Student: The target is a DUF6894 domain-containing protein from the Rhizobium/Agrobacterium group: MTRYFFHISQSGQTVLDHEGDEFASLDDARTNAVKAVRELVAAKIKSGLIILNEHMEVRDEADALRLIISFHEVIEGQLKR

The starting binder is an antibody Fv: VH: QVQLQHSGGGLEQPGGSLRISCAASGFTLSYNIMSWVRQAPGKGLQWVSTISGSGGVTHYADSVRGRFTVSRDTSKNMVYLQMNSLRVEDTALYYCVKTRYGLDFWGQGTLVTVSS VL: DIQMTQSPATLSVSPGETVTLSCRASQSIKPAVAWYRHKAGQAPMILVSGGGFRPSGAPARFSGSGYGTEFTLTITSLQSEDFAVYYCLQTLDSPRTFGQGTKVEVK

The predicted pose of the binder on its target:
Amino acid sequence: MTRYFFHISQSGQTVLDHEGDEFASLDDARTNAVKAVRELVAAKIKSGLIILNEHMEVRDEADALRLIISFHEVIEGQLKR
Amino acid sequence: QVQLQHSGGGLEQPGGSLRISCAASGFTLSYNIMSWVRQAPGKGLQWVSTISGSGGVTHYADSVRGRFTVSRDTSKNMVYLQMNSLRVEDTALYYCVKTRYGLDFWGQGTLVTVSS
Amino acid sequence: DIQMTQSPATLSVSPGETVTLSCRASQSIKPAVAWYRHKAGQAPMILVSGGGFRPSGAPARFSGSGYGTEFTLTITSLQSEDFAVYYCLQTLDSPRTFGQGTKVEVK
């Protein structure tokens, strides 16, 4: 199990995830990150808020950047023509 | 809307047990961190315990470690605090708190009273 | 455990004033601090976290500053709802720990 931290960059600020969570693999952490972003986006949409160029940064215990999850790209993955 | 609905508070004797509950709505427990925070009468806030979305990360304040157990039921979107070996100093208003992504949401709390 | 020490214990001020509350950590917590306002009969409300992030719903008159061991919360133009108890919380390490609180009361 490896601990990963899920930080959010928005409007020039970073909202830190100080607790993190444990996953068996980076792929599991990616799945969690994508699902968390979907929930955050859905909450913003329900509140009538604009989705800006926000990203989730997934970092390990050494503070090494392992993943970047774009809010826009997650939304685009749910859209078809 | 995020909502946290408390239940299970009440009166108990020293040495007794009690389970308090928090029903979450408007978000998924699996992607969030839930905490219990308490305030004894006339005192400040005290962090009690935390459980991660996976359930794999739990933390306890030293004053409750070994006596209290935090748990969750993701199918019901419920968080629990099992309180065993209760002491008078555990008397407090207990808050359930969603604490991840810089967005805190607090329940209104449930009162636990421990007295002879 | 990381100890958080708030000062002053009580602050008597008039509406419309600007005040600064202090919080000191027993060891470096980087910017892993959060500030809360707690009015009697209500749940605590988060005002500022981390590097000065103000969550949606927190009034713009609140601003946080600090890094390492020394942190401040500034309240500009105090409103009636700001007469309350304020807590800092370190979120860097477990167990998370609150300061003992600062009571802001009307002069």

Where does it sit?

Tutor: Across a strand and loop running from target Val15 to Glu22, a helix bearing Lys35, Ala36 and Glu39, and nonpolar residues including Ile8. HC and LC mark the binder's heavy and light chains, each numbered sequentially. All the structures are computed, and every outcome is an assessment of a predicted interface, not a measurement.

Student: Is predicted binding preserved, improved or reduced following HC p.Ser52Ile?

Tutor: Reduced. HC Ser52 hydrogen-bonds to target Asp21. Isoleucine has no hydroxyl and rests against target Glu19 instead. The pose shifts, and HC Gly53 also loses its backbone bond to Asp21, suggesting that this carboxylate needs a small polar partner.

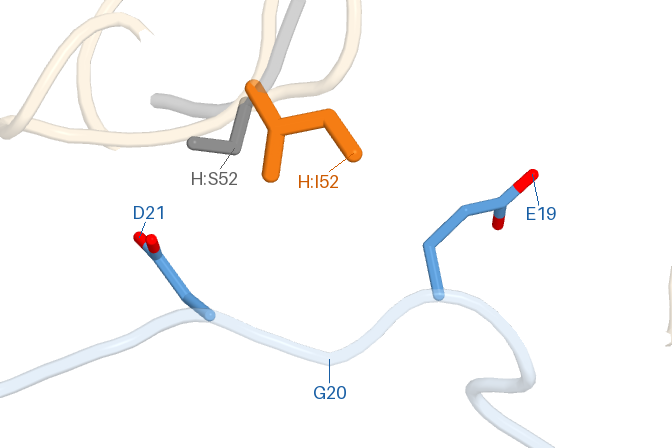
HC p.Ser52Ile near target Glu19 and Asp21, with the old side chain gray, the new one orange and target residues blue. Each close-up shows one of several predicted models, with close polar atoms joined by dashes; the text goes by what most predictions agree on, which may be fewer bonds.

Student: Does HC p.Val57Leu weaken modelled binding?

Tutor: No, it strengthens it, and this candidate becomes the incumbent, our best design so far. Both residues lie against target Arg3, Asp21 and Glu22. The partners are unchanged, so perhaps the longer leucine simply fits their side chains more snugly.

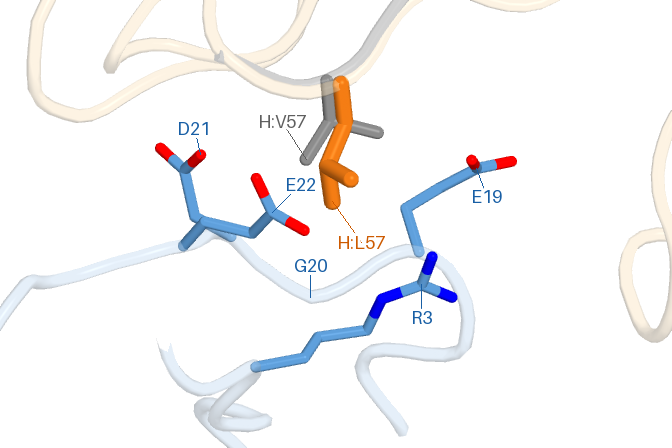
HC p.Val57Leu beside target Arg3, Asp21 and Glu22.

Student: Consider LC p.Leu92Gly. Does it raise, lower or preserve predicted binding?

Tutor: Preserves it, and the incumbent stays. The leucine leans on target His18, which glycine hardly reaches, so that packing apparently contributes little.

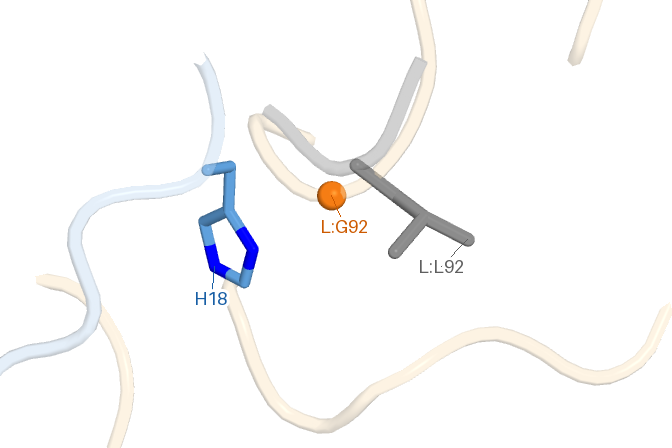
LC p.Leu92Gly beside target His18.

Student: Should HC p.His59Gln be considered a downgrade from the incumbent?

Tutor: Yes, a predicted downgrade. Histidine grazes target Glu19, while glutamine grazes Arg3. Elsewhere, LC Pro31 gains contact with target Leu16 and HC Tyr101 loses target Leu40. These small changes offer no clear explanation.

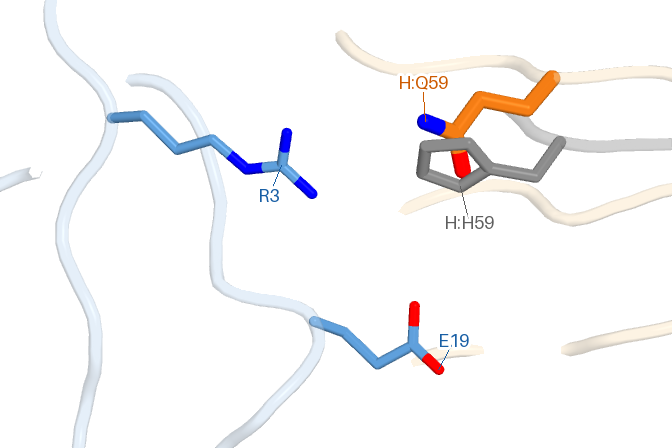
HC p.His59Gln with target Arg3 and Glu19.

Student: How does binding fare following HC p.Leu57Glu with LC p.Phe53Val?

Tutor: It is predicted to fall sharply. In the incumbent, HC Leu57 covers target Arg3, Asp21 and Glu22, and LC Phe53 meets target Val15. The candidate cannot be placed reliably, so its contacts are unknown. Glutamate might repel the acidic pair, and valine offers less surface, but neither replacement can be singled out.

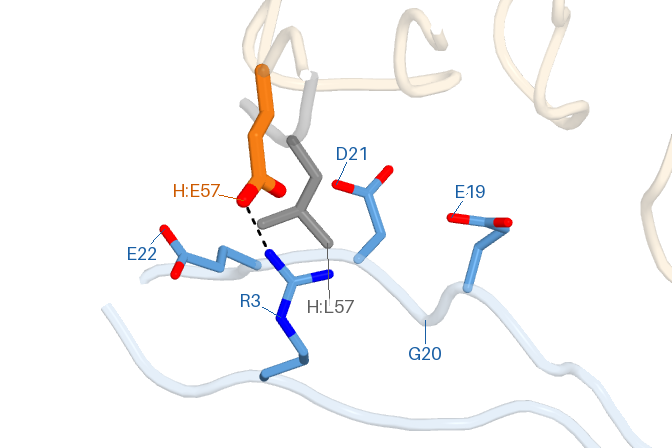
HC p.Leu57Glu with target Arg3, Asp21 and Glu22.

Student: Do HC p.Ile33Lys and LC p.Thr91Ser together weaken modelled binding?

Tutor: No, they strengthen it, and both join HC Leu57 in the new incumbent. Isoleucine merely rests on target Glu19. Lysine keeps that contact, forms salt bridges with Asp17 and Glu19, and hydrogen-bonds to the Gly20 backbone. HC Arg100 gives up target Asp17 and settles against Ile8. LC position 91 only brushes target His18 either way. A positive charge suits this acidic loop, although the lysine's share of the gain is not isolated.

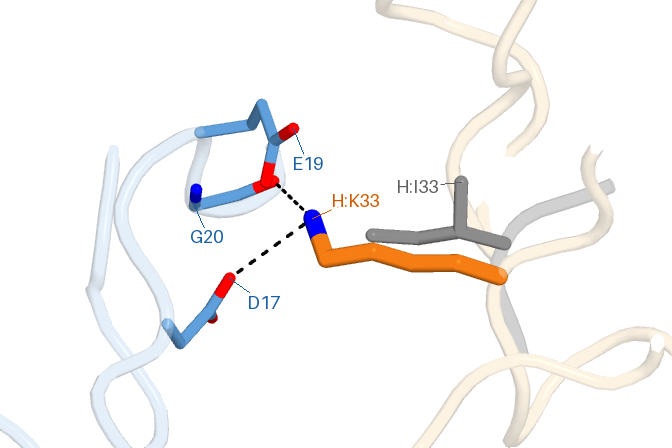
HC p.Ile33Lys with target Asp17, Glu19 and Gly20.

Student: Consider HC p.Tyr31Trp. What happens to predicted binding?

Tutor: It drops. Tyrosine lies along the target helix over Lys35, Ala36 and Glu39. Tryptophan misses Glu39, and the backbone bond from LC Leu92 to target His18 disappears. The bulkier ring probably fits this surface less well.

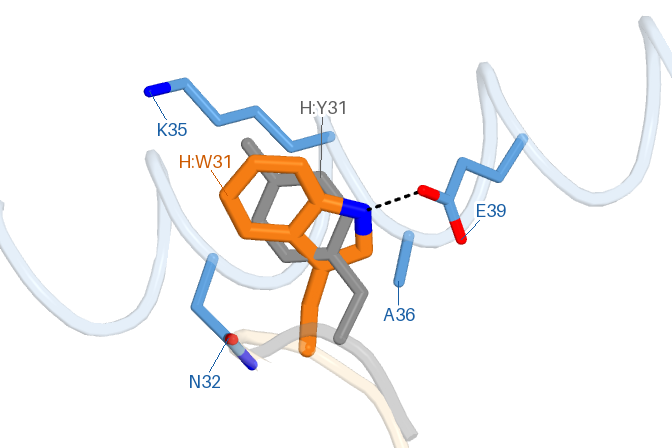
HC p.Tyr31Trp against target Lys35, Ala36 and Glu39.

Student: Is HC p.Phe27Leu with HC p.Tyr101Arg a downgrade?

Tutor: Yes, a large one in the predictions. HC position 27 stays at the fringe of target Glu39. Arginine keeps the tyrosine's contacts with target Ile8 and Val15 and pairs with Glu54, but brings its charge close to Lys44. HC Lys33 also loses its salt bridge to target Glu19. Repulsion may contribute, though the replacements are not separated.

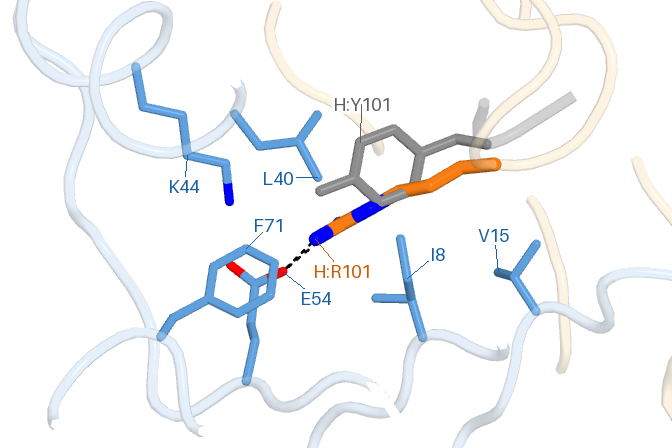
HC p.Tyr101Arg among target Ile8, Val15, Lys44 and Glu54.

Student: Is predicted binding preserved, improved or reduced following LC p.Leu92Pro?

Tutor: Preserved, so we keep the leucine. Its backbone hydrogen-bonds to target His18, whereas proline makes only glancing contact. Together with the glycine result, this suggests a tolerant position.

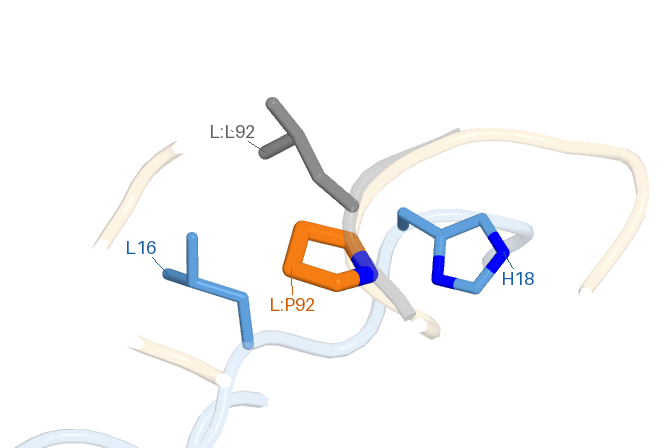
LC p.Leu92Pro near target Leu16 and His18.

Student: Does HC p.Ser54Thr with HC p.Arg100Lys weaken modelled binding?

Tutor: Yes, it does. Threonine retains the serine's hydrogen bonds to target Asp21 and adds packing against Asp21 and Phe23. Lysine, like arginine, rests on target Ile8 and Leu40. The contacts do not explain the loss or show which replacement causes it.

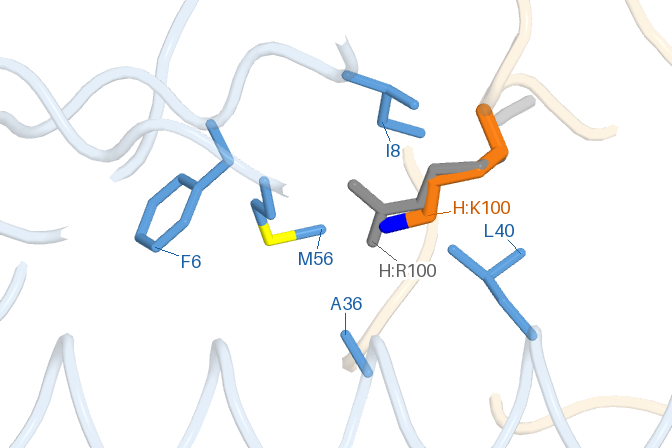
HC p.Arg100Lys near target Ile8 and Leu40.

Student: Consider HC p.Ser30Asn with HC p.Lys33Tyr. Do they raise, lower or preserve predicted binding?

Tutor: They lower it greatly. HC position 30 just skims target Asn32 with either residue. Tyrosine still meets target Glu19 and bonds to the Gly20 backbone, but cannot form the lysine's salt bridges. HC Arg100 returns to target Asp17 and leaves Ile8. The missing charge is a plausible cause, though both replacements could matter.

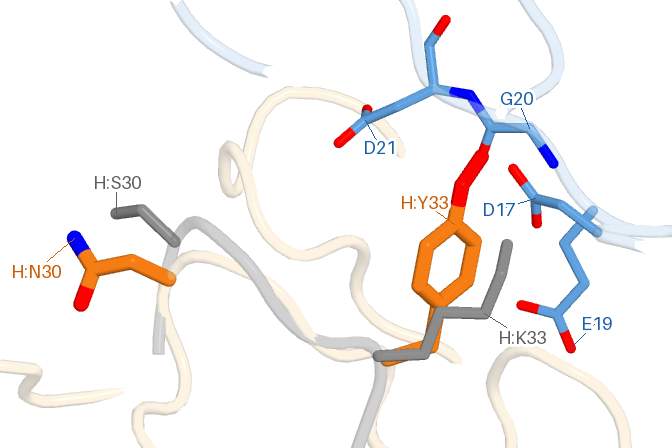
HC p.Lys33Tyr and HC p.Ser30Asn, with target Asp17, Glu19 and Gly20.

Student: Should HC p.Tyr31Asp with LC p.Gly51Arg count as a downgrade?

Tutor: Yes, a steep predicted one. Aspartate forms a salt bridge with target Lys35 but abandons Ala36 and Glu39. The new LC arginine presses on target Gln13, which glycine scarcely reaches. HC Arg100 pairs with target Glu39, while HC Thr28 loses its hydrogen bonds there. The new charge pairs seem not to repay the disruption, whichever replacement drives it.

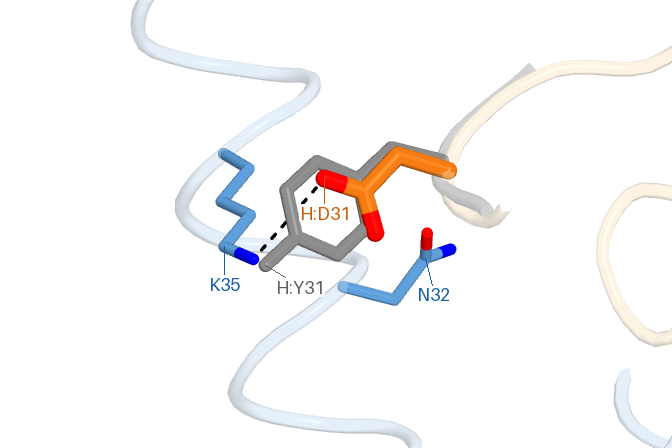
HC p.Tyr31Asp near target Asn32 and Lys35, with the old binder overlaid on the new pose.

Student: How does predicted binding change following HC p.Thr28Ser?

Tutor: It is reduced. Threonine bonds to target Glu39 through both backbone and side chain. Serine keeps only the backbone bond, and HC Tyr31 loses Glu39 too. Threonine's methyl group may hold the hydroxyl in a useful orientation.

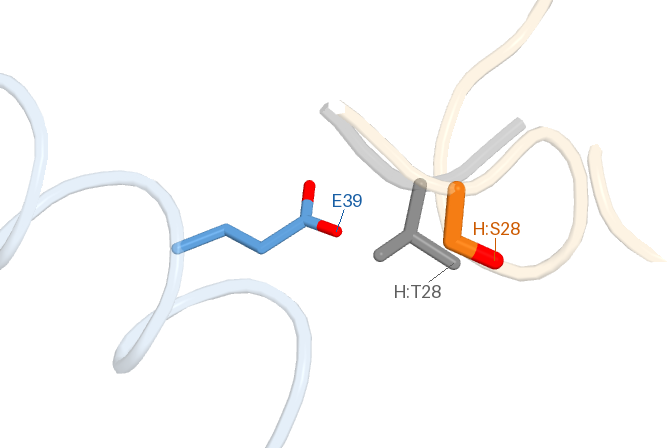
HC p.Thr28Ser beside target Glu39.

Student: Does HC p.Arg100Asn weaken modelled binding?

Tutor: Yes, it does. Arginine reaches target Ile8 and Leu40, while the shorter asparagine makes no lasting contact. HC Tyr101 picks up target Met56, apparently without compensating. Reach seems to matter here, since even a charged residue can offer a long hydrocarbon stem to nonpolar neighbors.

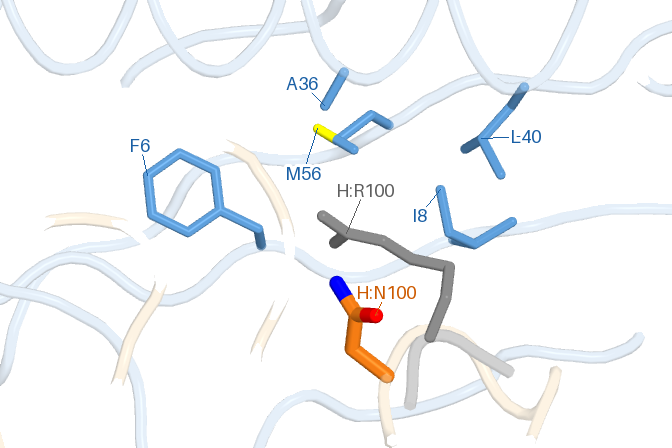
HC p.Arg100Asn with target Phe6, Ile8 and Leu40.

Student: Consider HC p.Gly56Val. Does it raise, lower or preserve predicted binding?

Tutor: Lowers it. Valine sits against target Glu22, which glycine only skirts, and HC Ser54 gains a bond to that residue's backbone. However, HC His59, HC Arg100 and LC Phe53 lose contact with target Glu19, Ile8 and Gln10, respectively. The added bulk may nudge the whole binder out of its fit.

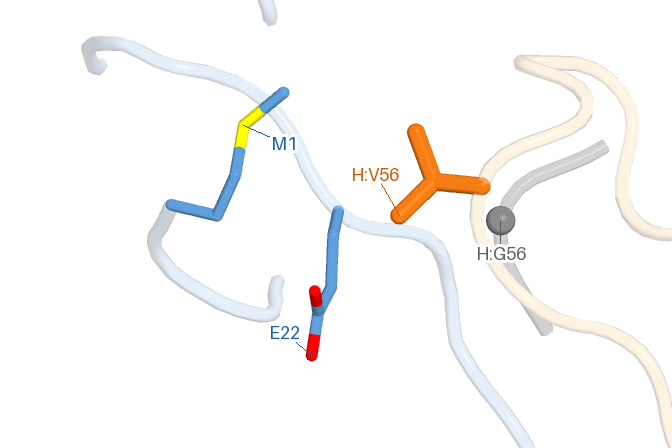
HC p.Gly56Val near target Met1 and Glu22.

Student: Which design is best overall?

Tutor: The incumbent carrying HC p.Val57Leu, HC p.Ile33Lys and LC p.Thr91Ser. It is predicted to bind far better than the start, with a confidently modelled interface: VH: QVQLQHSGGGLEQPGGSLRISCAASGFTLSYNKMSWVRQAPGKGLQWVSTISGSGGLTHYADSVRGRFTVSRDTSKNMVYLQMNSLRVEDTALYYCVKTRYGLDFWGQGTLVTVSS VL: DIQMTQSPATLSVSPGETVTLSCRASQSIKPAVAWYRHKAGQAPMILVSGGGFRPSGAPARFSGSGYGTEFTLTITSLQSEDFAVYYCLQSLDSPRTFGQGTKVEVK

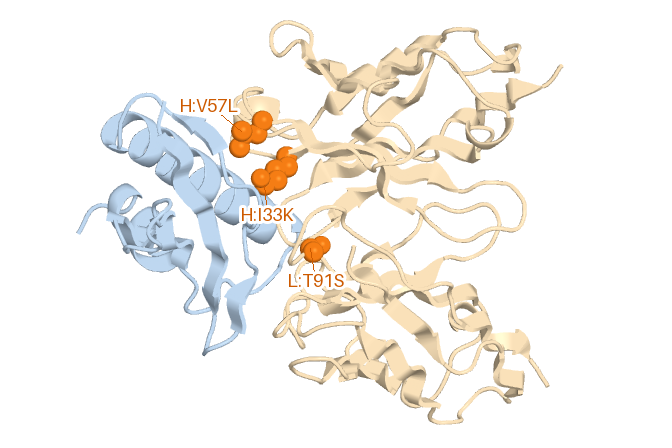
The whole final complex, with the target pale blue, the binder pale orange and the side chains that differ from the start as orange spheres.

Student: So what does this target want from a binder?

Tutor: The predictions favor positive charge at the target's acidic loop, with HC Lys33 meeting Asp17 and Glu19, and LC Arg96 also meeting Glu19. Target Asp21 suits the small hydrogen-bonding cluster of HC Ser52, Gly53 and Ser54, with HC Leu57 packing alongside. The target helix favors HC Thr28 bonding to Glu39 and HC Tyr31 lying along it. The nonpolar patch around target Ile8, Val15 and Leu40 takes the long HC Arg100 and aromatic HC Tyr101, while LC position 92 looks forgiving.

The predictions argue against bulky nonpolar residues at HC 52 and 56, tryptophan at HC 31, glutamine at HC 59, and shortening HC 28 or 100. On the weaker evidence of paired replacements, they also discourage acids at HC 31 and 57, an uncharged HC 33, and positive charge near target Lys44.